Student: A tyrosine on one of the target's strands lies under the binder's first helix. What are the two proteins?

Tutor: The target is the subtilisin-like protease SBT3.11, isoform X4, from flowering plants, and its partner is a 65-residue helical minibinder. Every structure and binding effect here comes from prediction rather than experiment.

Student: The target sequence is: MSAQSVDSASASPAVHIVYMEKPRDEEPEAYHLRTLASVLGSEEAAREALVYSYKNAASGFSAKLTPNQVAEVSKQEGVLQVVPSRTYQLHSGSAGLH

The starting binder is: SEEVRRIIRELIVLITMLPILLRVIRERAEQGVSEERLREYRERARALRRAIRRLMRRLRRALAQ

Predicted complex (target, then binder):
Amino acid sequence: MSAQSVDSASASPAVHIVYMEKPRDEEPEAYHLRTLASVLGSEEAAREALVYSYKNAASGFSAKLTPNQVAEVSKQEGVLQVVPSRTYQLHSGSAGLH
Amino acid sequence: SEEVRRIIRELIVLITMLPILLRVIRERAEQGVSEERLREYRERARALRRAIRRLMRRLRRALAQ
Repeated sequence: MSAQSVDSASASPAVHIVYMEKPRDEEPEAYHLRTLASVLGSEEAAREALVYSYKNAASGFSAKLTPNQVAEVSKQEGVLQVVPSRTYQLHSGSAGLH
Repeated sequence: SEEVRRIIRELIVLITMLPILLRVIRERAEQGVSEERLREYRERARALRRAIRRLMRRLRRALAQ
């Protein structure tokens, strides 16, 4: 690794999919935004990072997250797993969907 | 089309979630969670399979236009 890449706290954000428990008494998007805001520090930052909120059969969302933010989101209550969005990472999305 | 792209994105999320849910079921069973909780997770997996089938049908229709 180069001198900066391992120690860098802020690599560029990339889209990740966050799989969560189903909320019982809350709208899914509100739950997803609240979870994301607790990591990003504000609801405004959460809205900017949120790419999509999955409301149908899946419970979770996709968002632009740095590696440090992925680690913090993974600790949040109700998060089952965080995975990178392999098919629709920023590079693939910009190249394939003109 | 934008509808086709949205359907494909959602399909990928659902298809990716299924093995995660199956792993969670295994791990929670090993941790000794109740049968009621395990049944809830299994019901989510079944609902997920049904949603994938519905989205595949929607995709086929959107591509046939």

How do they meet?

Tutor: That tyrosine is the target's Tyr19, touched by binder Val13, Thr16, Met17 and Ile20. The second helix reaches the target's loops at Glu21, Lys22 and Ala57. Each candidate mutates the binder and is compared with the baseline, the best design so far.

Student: What happens with M17G and I20A?

Tutor: The predicted effect is negative. Binder Met17 rests against the target's Tyr19 and Ala58, and Ile20 against Tyr19 and Gln81. Shrinking both probably removes hydrophobic cover from the ring, and no reliable binding mode emerges.

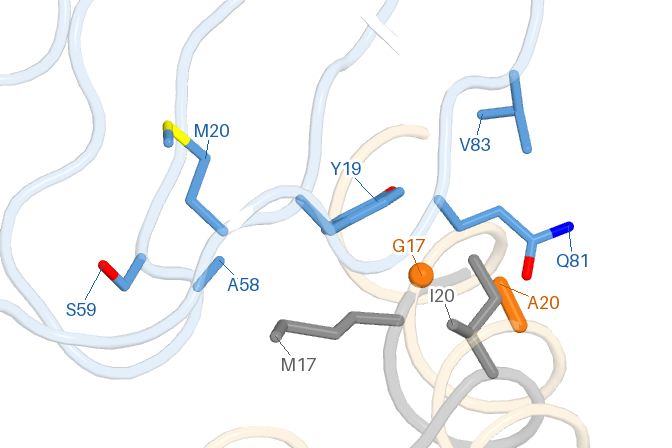
M17G and I20A near the target's Tyr19, Ala58 and Gln81, with old side chains gray, new ones orange and target residues blue. In every panel, a dashed line is a polar contact in that particular model; the discussion ignores those that don't recur across predictions.

Student: And V13Y with T16W?

Tutor: That candidate scores below the baseline. Binder Val13 nestles among the target's Ile17, Tyr19 and Tyr54, its backbone hydrogen-bonding to Tyr19, while Thr16 touches the same ring. Two large aromatics may crowd this space, though their placement is uncertain.

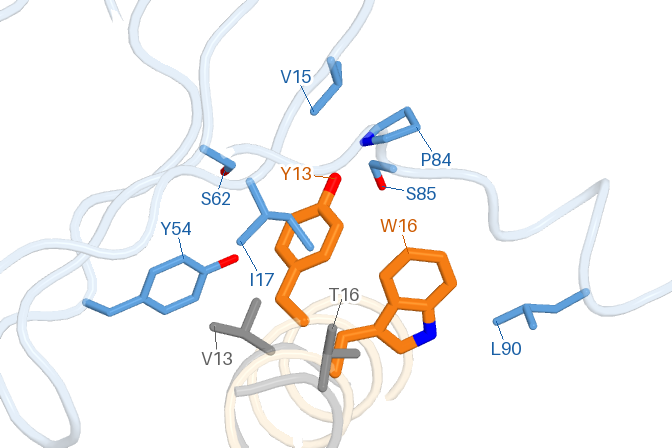
V13Y and T16W near the target's Ile17 and Tyr54.

Student: What about T16R with L21I?

Tutor: Predicted binding is weaker, with no dependable docked structure. Binder Leu21 has no lasting target contact, whereas Thr16 lies against the target's Tyr19. A long, charged arginine may fit poorly there, but the mutations aren't separated.

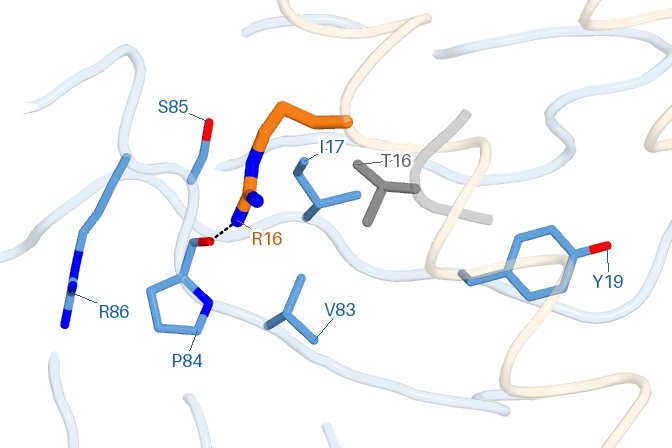
T16R near the target's Ile17 and Tyr19.

Student: How do R6Y and I20N fare?

Tutor: They are strongly disfavored by the calculation, and the binder's position becomes unclear. Its Arg6 makes no consistent contact, so I suspect the polar asparagine, which replaces Ile20's hydrocarbon against the target's Tyr19 and Gln81.

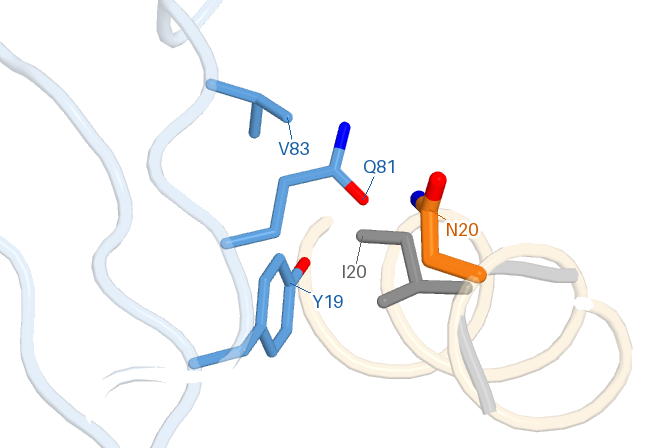
I20N, superimposed on the earlier design's pose, near the target's Tyr19 and Gln81.

Student: And I12T alone?

Tutor: It scores level with the baseline and isn't kept. Binder Ile12 touches the target's Thr87 and Tyr88, while the smaller threonine reaches only Thr87. The Tyr88 contact seems dispensable.

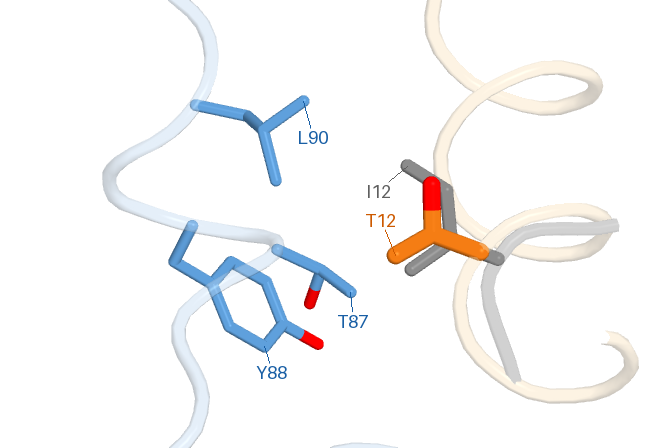
I12T near the target's Thr87 and Tyr88.

Student: What does M17L with E40Q do?

Tutor: The pair is computed to be unfavorable, leaving the docking unresolved. Branched leucine may not follow binder Met17's path across the target's Tyr19 and Ala58. However, Glu40, which grazes the target's Arg24, also loses a complementary charge, so either mutation could matter.

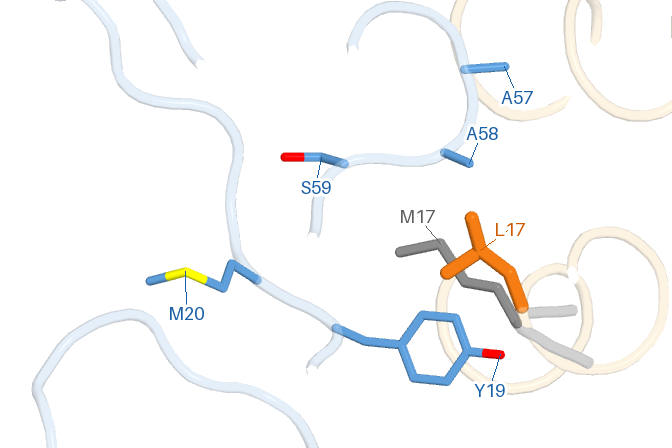
M17L near the target's Tyr19 and Ala58.

Student: How about I8T and E40M?

Tutor: The predicted effect is negative, and no trustworthy complex appears. Binder Ile8 has no regular target contact and Glu40 only brushes the target's Arg24, so contacts explain little. Threonine's low helix propensity or the lost charge might contribute.

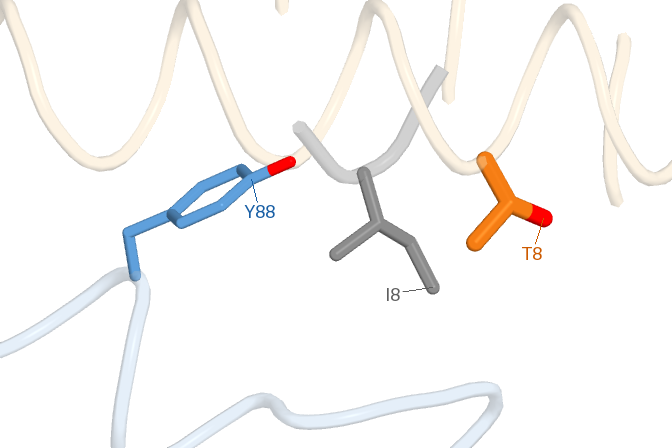
I8T near the target's Tyr88.

Student: And I8V?

Tutor: Predicted binding is essentially unchanged. Neither isoleucine nor valine engages the target consistently from this first-helix position. The starting design remains the baseline.

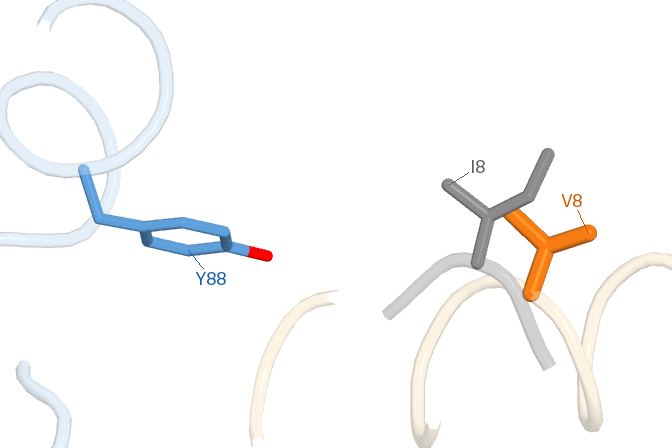
I8V near the target's Tyr88.

Student: What comes of E10F with R44Q?

Tutor: Predicted binding is much stronger, and both mutations enter the baseline. Binder Glu10 has no stable contact, but phenylalanine lies against the target's Tyr54. In the second helix, Arg44 hydrogen-bonds to the backbone of the target's Met20 and leans on Lys22, while glutamine only skims Lys22, Ala57 and Ser59. The new aromatic packing is a plausible cause, as is removing a positive charge beside a lysine, but neither is isolated.

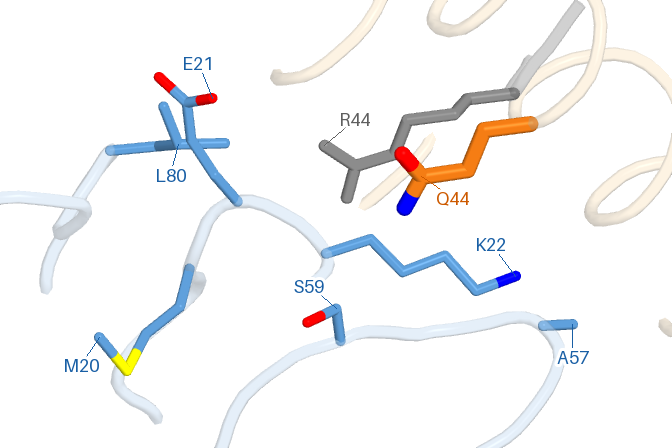
R44Q near the target's Met20, Lys22, Ala57 and Ser59.

Student: What about I20E and Y41R?

Tutor: This candidate scores far below the new baseline, without a credible binding mode. Glutamate puts a charge where binder Ile20 covers the target's Tyr19, and burying charge is usually costly. Arginine also replaces Tyr41, a hydrogen-bond partner of the target's Glu21.

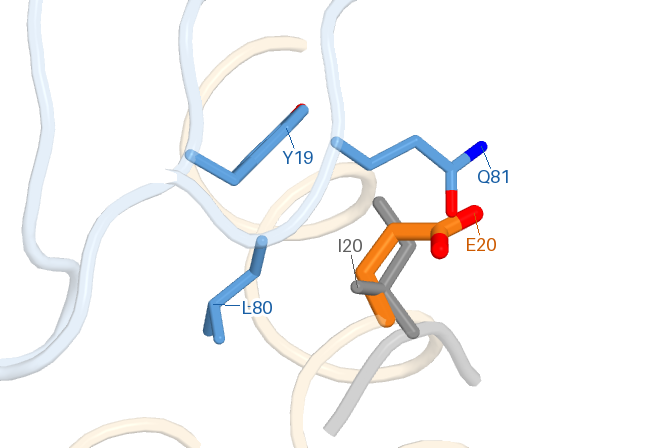
I20E, superimposed on the earlier design's pose, near the target's Tyr19, Leu80 and Gln81.

Student: And V24I with L48Y?

Tutor: The calculation heavily disfavors them and settles on no clear arrangement. Binder Val24 meets the target's Leu80, and Leu48 sits against Ala57 and Ala58. Both replacements are larger, so either may overfill a close fit.

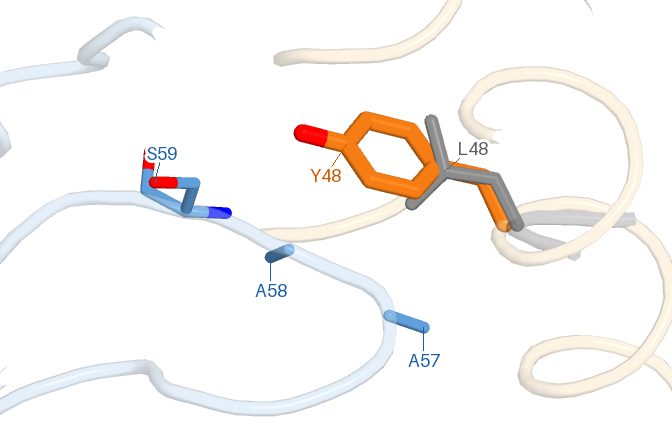
L48Y, superimposed on the earlier design's pose, near the target's Ala57 and Ala58.

Student: What does I20Q do by itself?

Tutor: It is computed to be highly unfavorable, and the docking becomes uncertain. This isolates binder Ile20, which lies on the target's Tyr19 and Gln81. Together with the alanine, asparagine and glutamate candidates, it suggests that this spot needs a substantial nonpolar side chain.

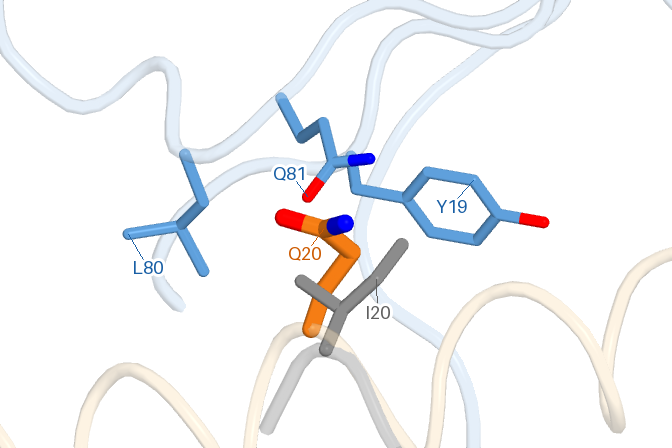
I20Q, superimposed on the earlier design's pose, near the target's Tyr19, Leu80 and Gln81.

Student: How do F10L and R23P fare?

Tutor: Predicted binding is far weaker, with no convincing placement. Leucine removes binder Phe10's ring from the target's Tyr54. Proline cannot reproduce Arg23's hydrogen bond to the target's Gln81, and it tends to disrupt helices, so the loss doesn't establish Phe10's importance.

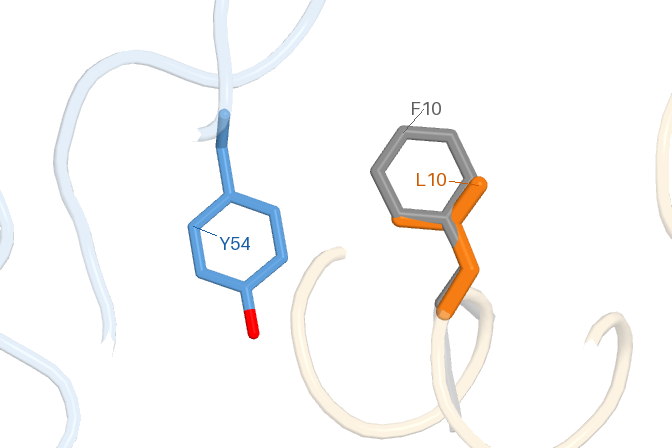
F10L, superimposed on the earlier design's pose, near the target's Tyr54.

Student: And M17Y?

Tutor: The predicted effect is positive, so it joins the baseline. Binder Tyr17 keeps methionine's contacts with the target's Tyr19 and Ala58, reaches Ser59, and hydrogen-bonds to the backbone of Met20. A broad ring with a polar tip apparently suits this spot, and glycine and leucine offer neither feature.

Elsewhere, binder Arg37 now meets the target's Arg24, and Gln44 hydrogen-bonds to the backbone of the target's Ala57. In exchange, binder Val13 loses its backbone bond to Tyr19, and Leu14 loosens from the target's Ala58.

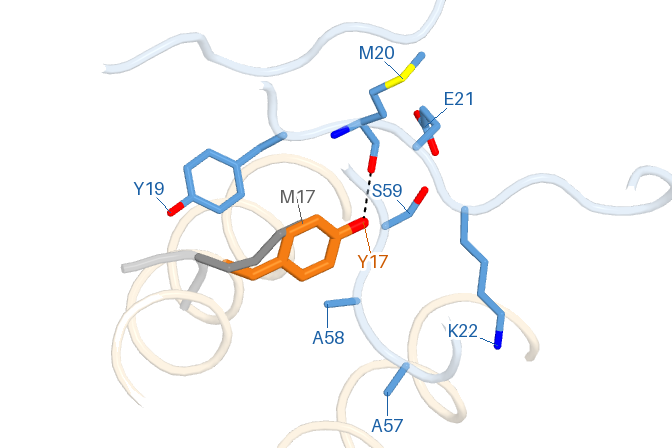
M17Y near the target's Tyr19, Met20, Ala58 and Ser59.

Student: What about L14N with P19R?

Tutor: The pair is favored by the calculation, and both are carried forward. Binder Leu14 only grazes the target's Ala58, and asparagine just skims Ala57 and Ala58. Neither proline nor arginine at binder position 19 holds a target contact. Removing a mid-helix proline may steady the helix, though the credit can't be divided. Binder Tyr17 also gains packing against the target's Met20, and Leu48 against Ala58.

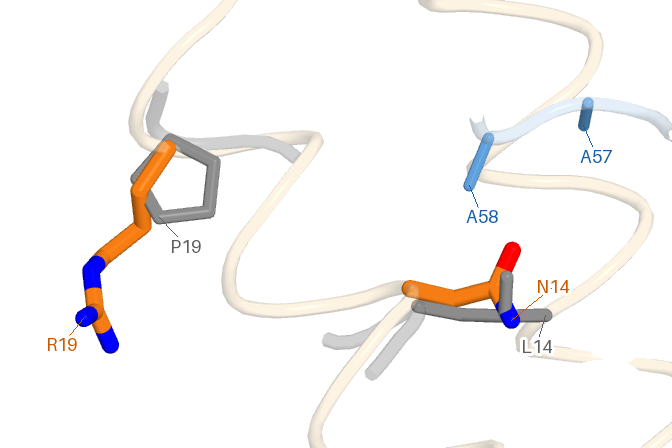
L14N and P19R, with the target's Ala57 and Ala58.

Student: And Q44W?

Tutor: It scores below the baseline. Tryptophan still touches the target's Lys22 but lacks binder Gln44's hydrogen bond to the backbone of Ala57. A slim amide seems to suit these loops better than a bulky ring.

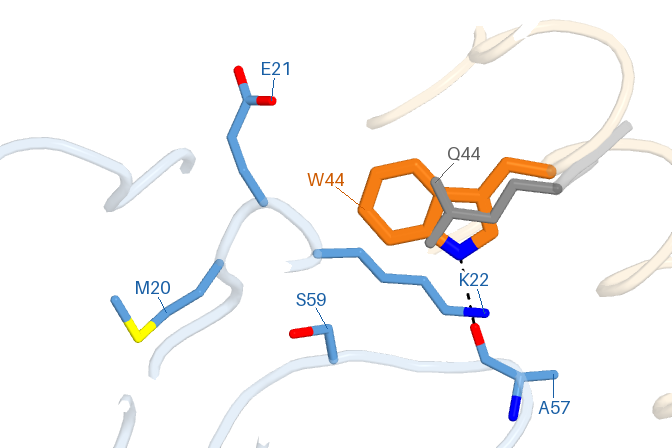
Q44W near the target's Lys22 and Ala57.

Student: What if I12T accompanies Q44W?

Tutor: That is computed to be unfavorable too. Tryptophan contacts the target's Glu21 and Lys22, again without the Ala57 bond. Threonine gives up binder Ile12's faint touch on the target's Tyr19, and binder Tyr17 loses its packing against Met20. Given the separate results, tryptophan is the likelier cause.

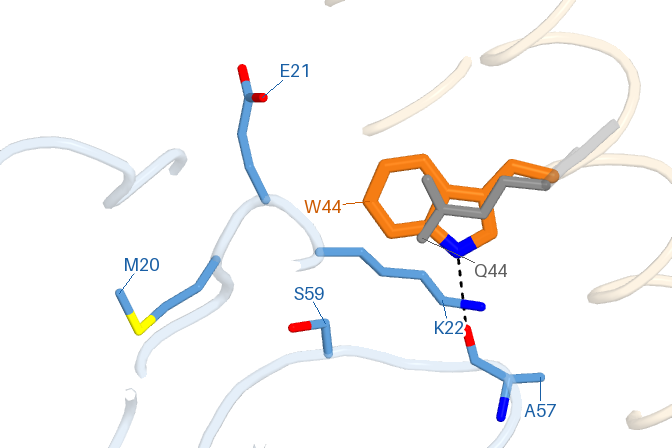
Q44W, in the candidate also carrying I12T, near the target's Glu21, Lys22 and Ala57.

Student: Which design is best overall?

Tutor: The one carrying E10F, L14N, M17Y, P19R and R44Q. It scores far above the start, with a confidently predicted interface.

Its sequence is: SEEVRRIIRFLIVNITYLRILLRVIRERAEQGVSEERLREYREQARALRRAIRRLMRRLRRALAQ

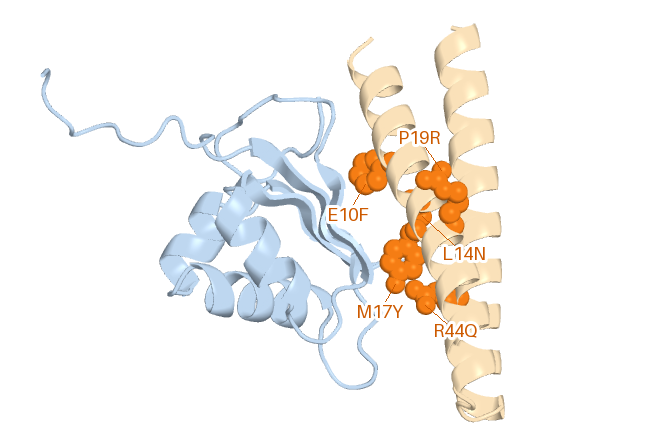
The final complex, with the target pale blue, the binder pale orange and side chains that differ from the start as orange spheres.

Student: So what does this target want from a binder?

Tutor: The predictions favor covering the target's Tyr19 with binder Thr16, Tyr17 and Ile20. Single mutations give the clearest support: hydrophobic isoleucine at 20, tyrosine at 17 bonding to the target's Met20 backbone, and glutamine over tryptophan at 44, bonding to the Ala57 backbone.

Less certainly, they favor binder Phe10 against the target's Tyr52 and Tyr54, compact Val13 beside Tyr54, and Leu48 on the alanine loop. Polar contacts complete the modelled interface: binder Arg23 with the target's Gln81, binder Arg28, Arg37 and Tyr41 with the target's Glu21, and binder Glu40 with the target's Arg24.

They argue against small or polar residues at binder position 20 and, from paired mutations only, against extra bulk at 13, 16, 24 or 48 and proline within the first helix.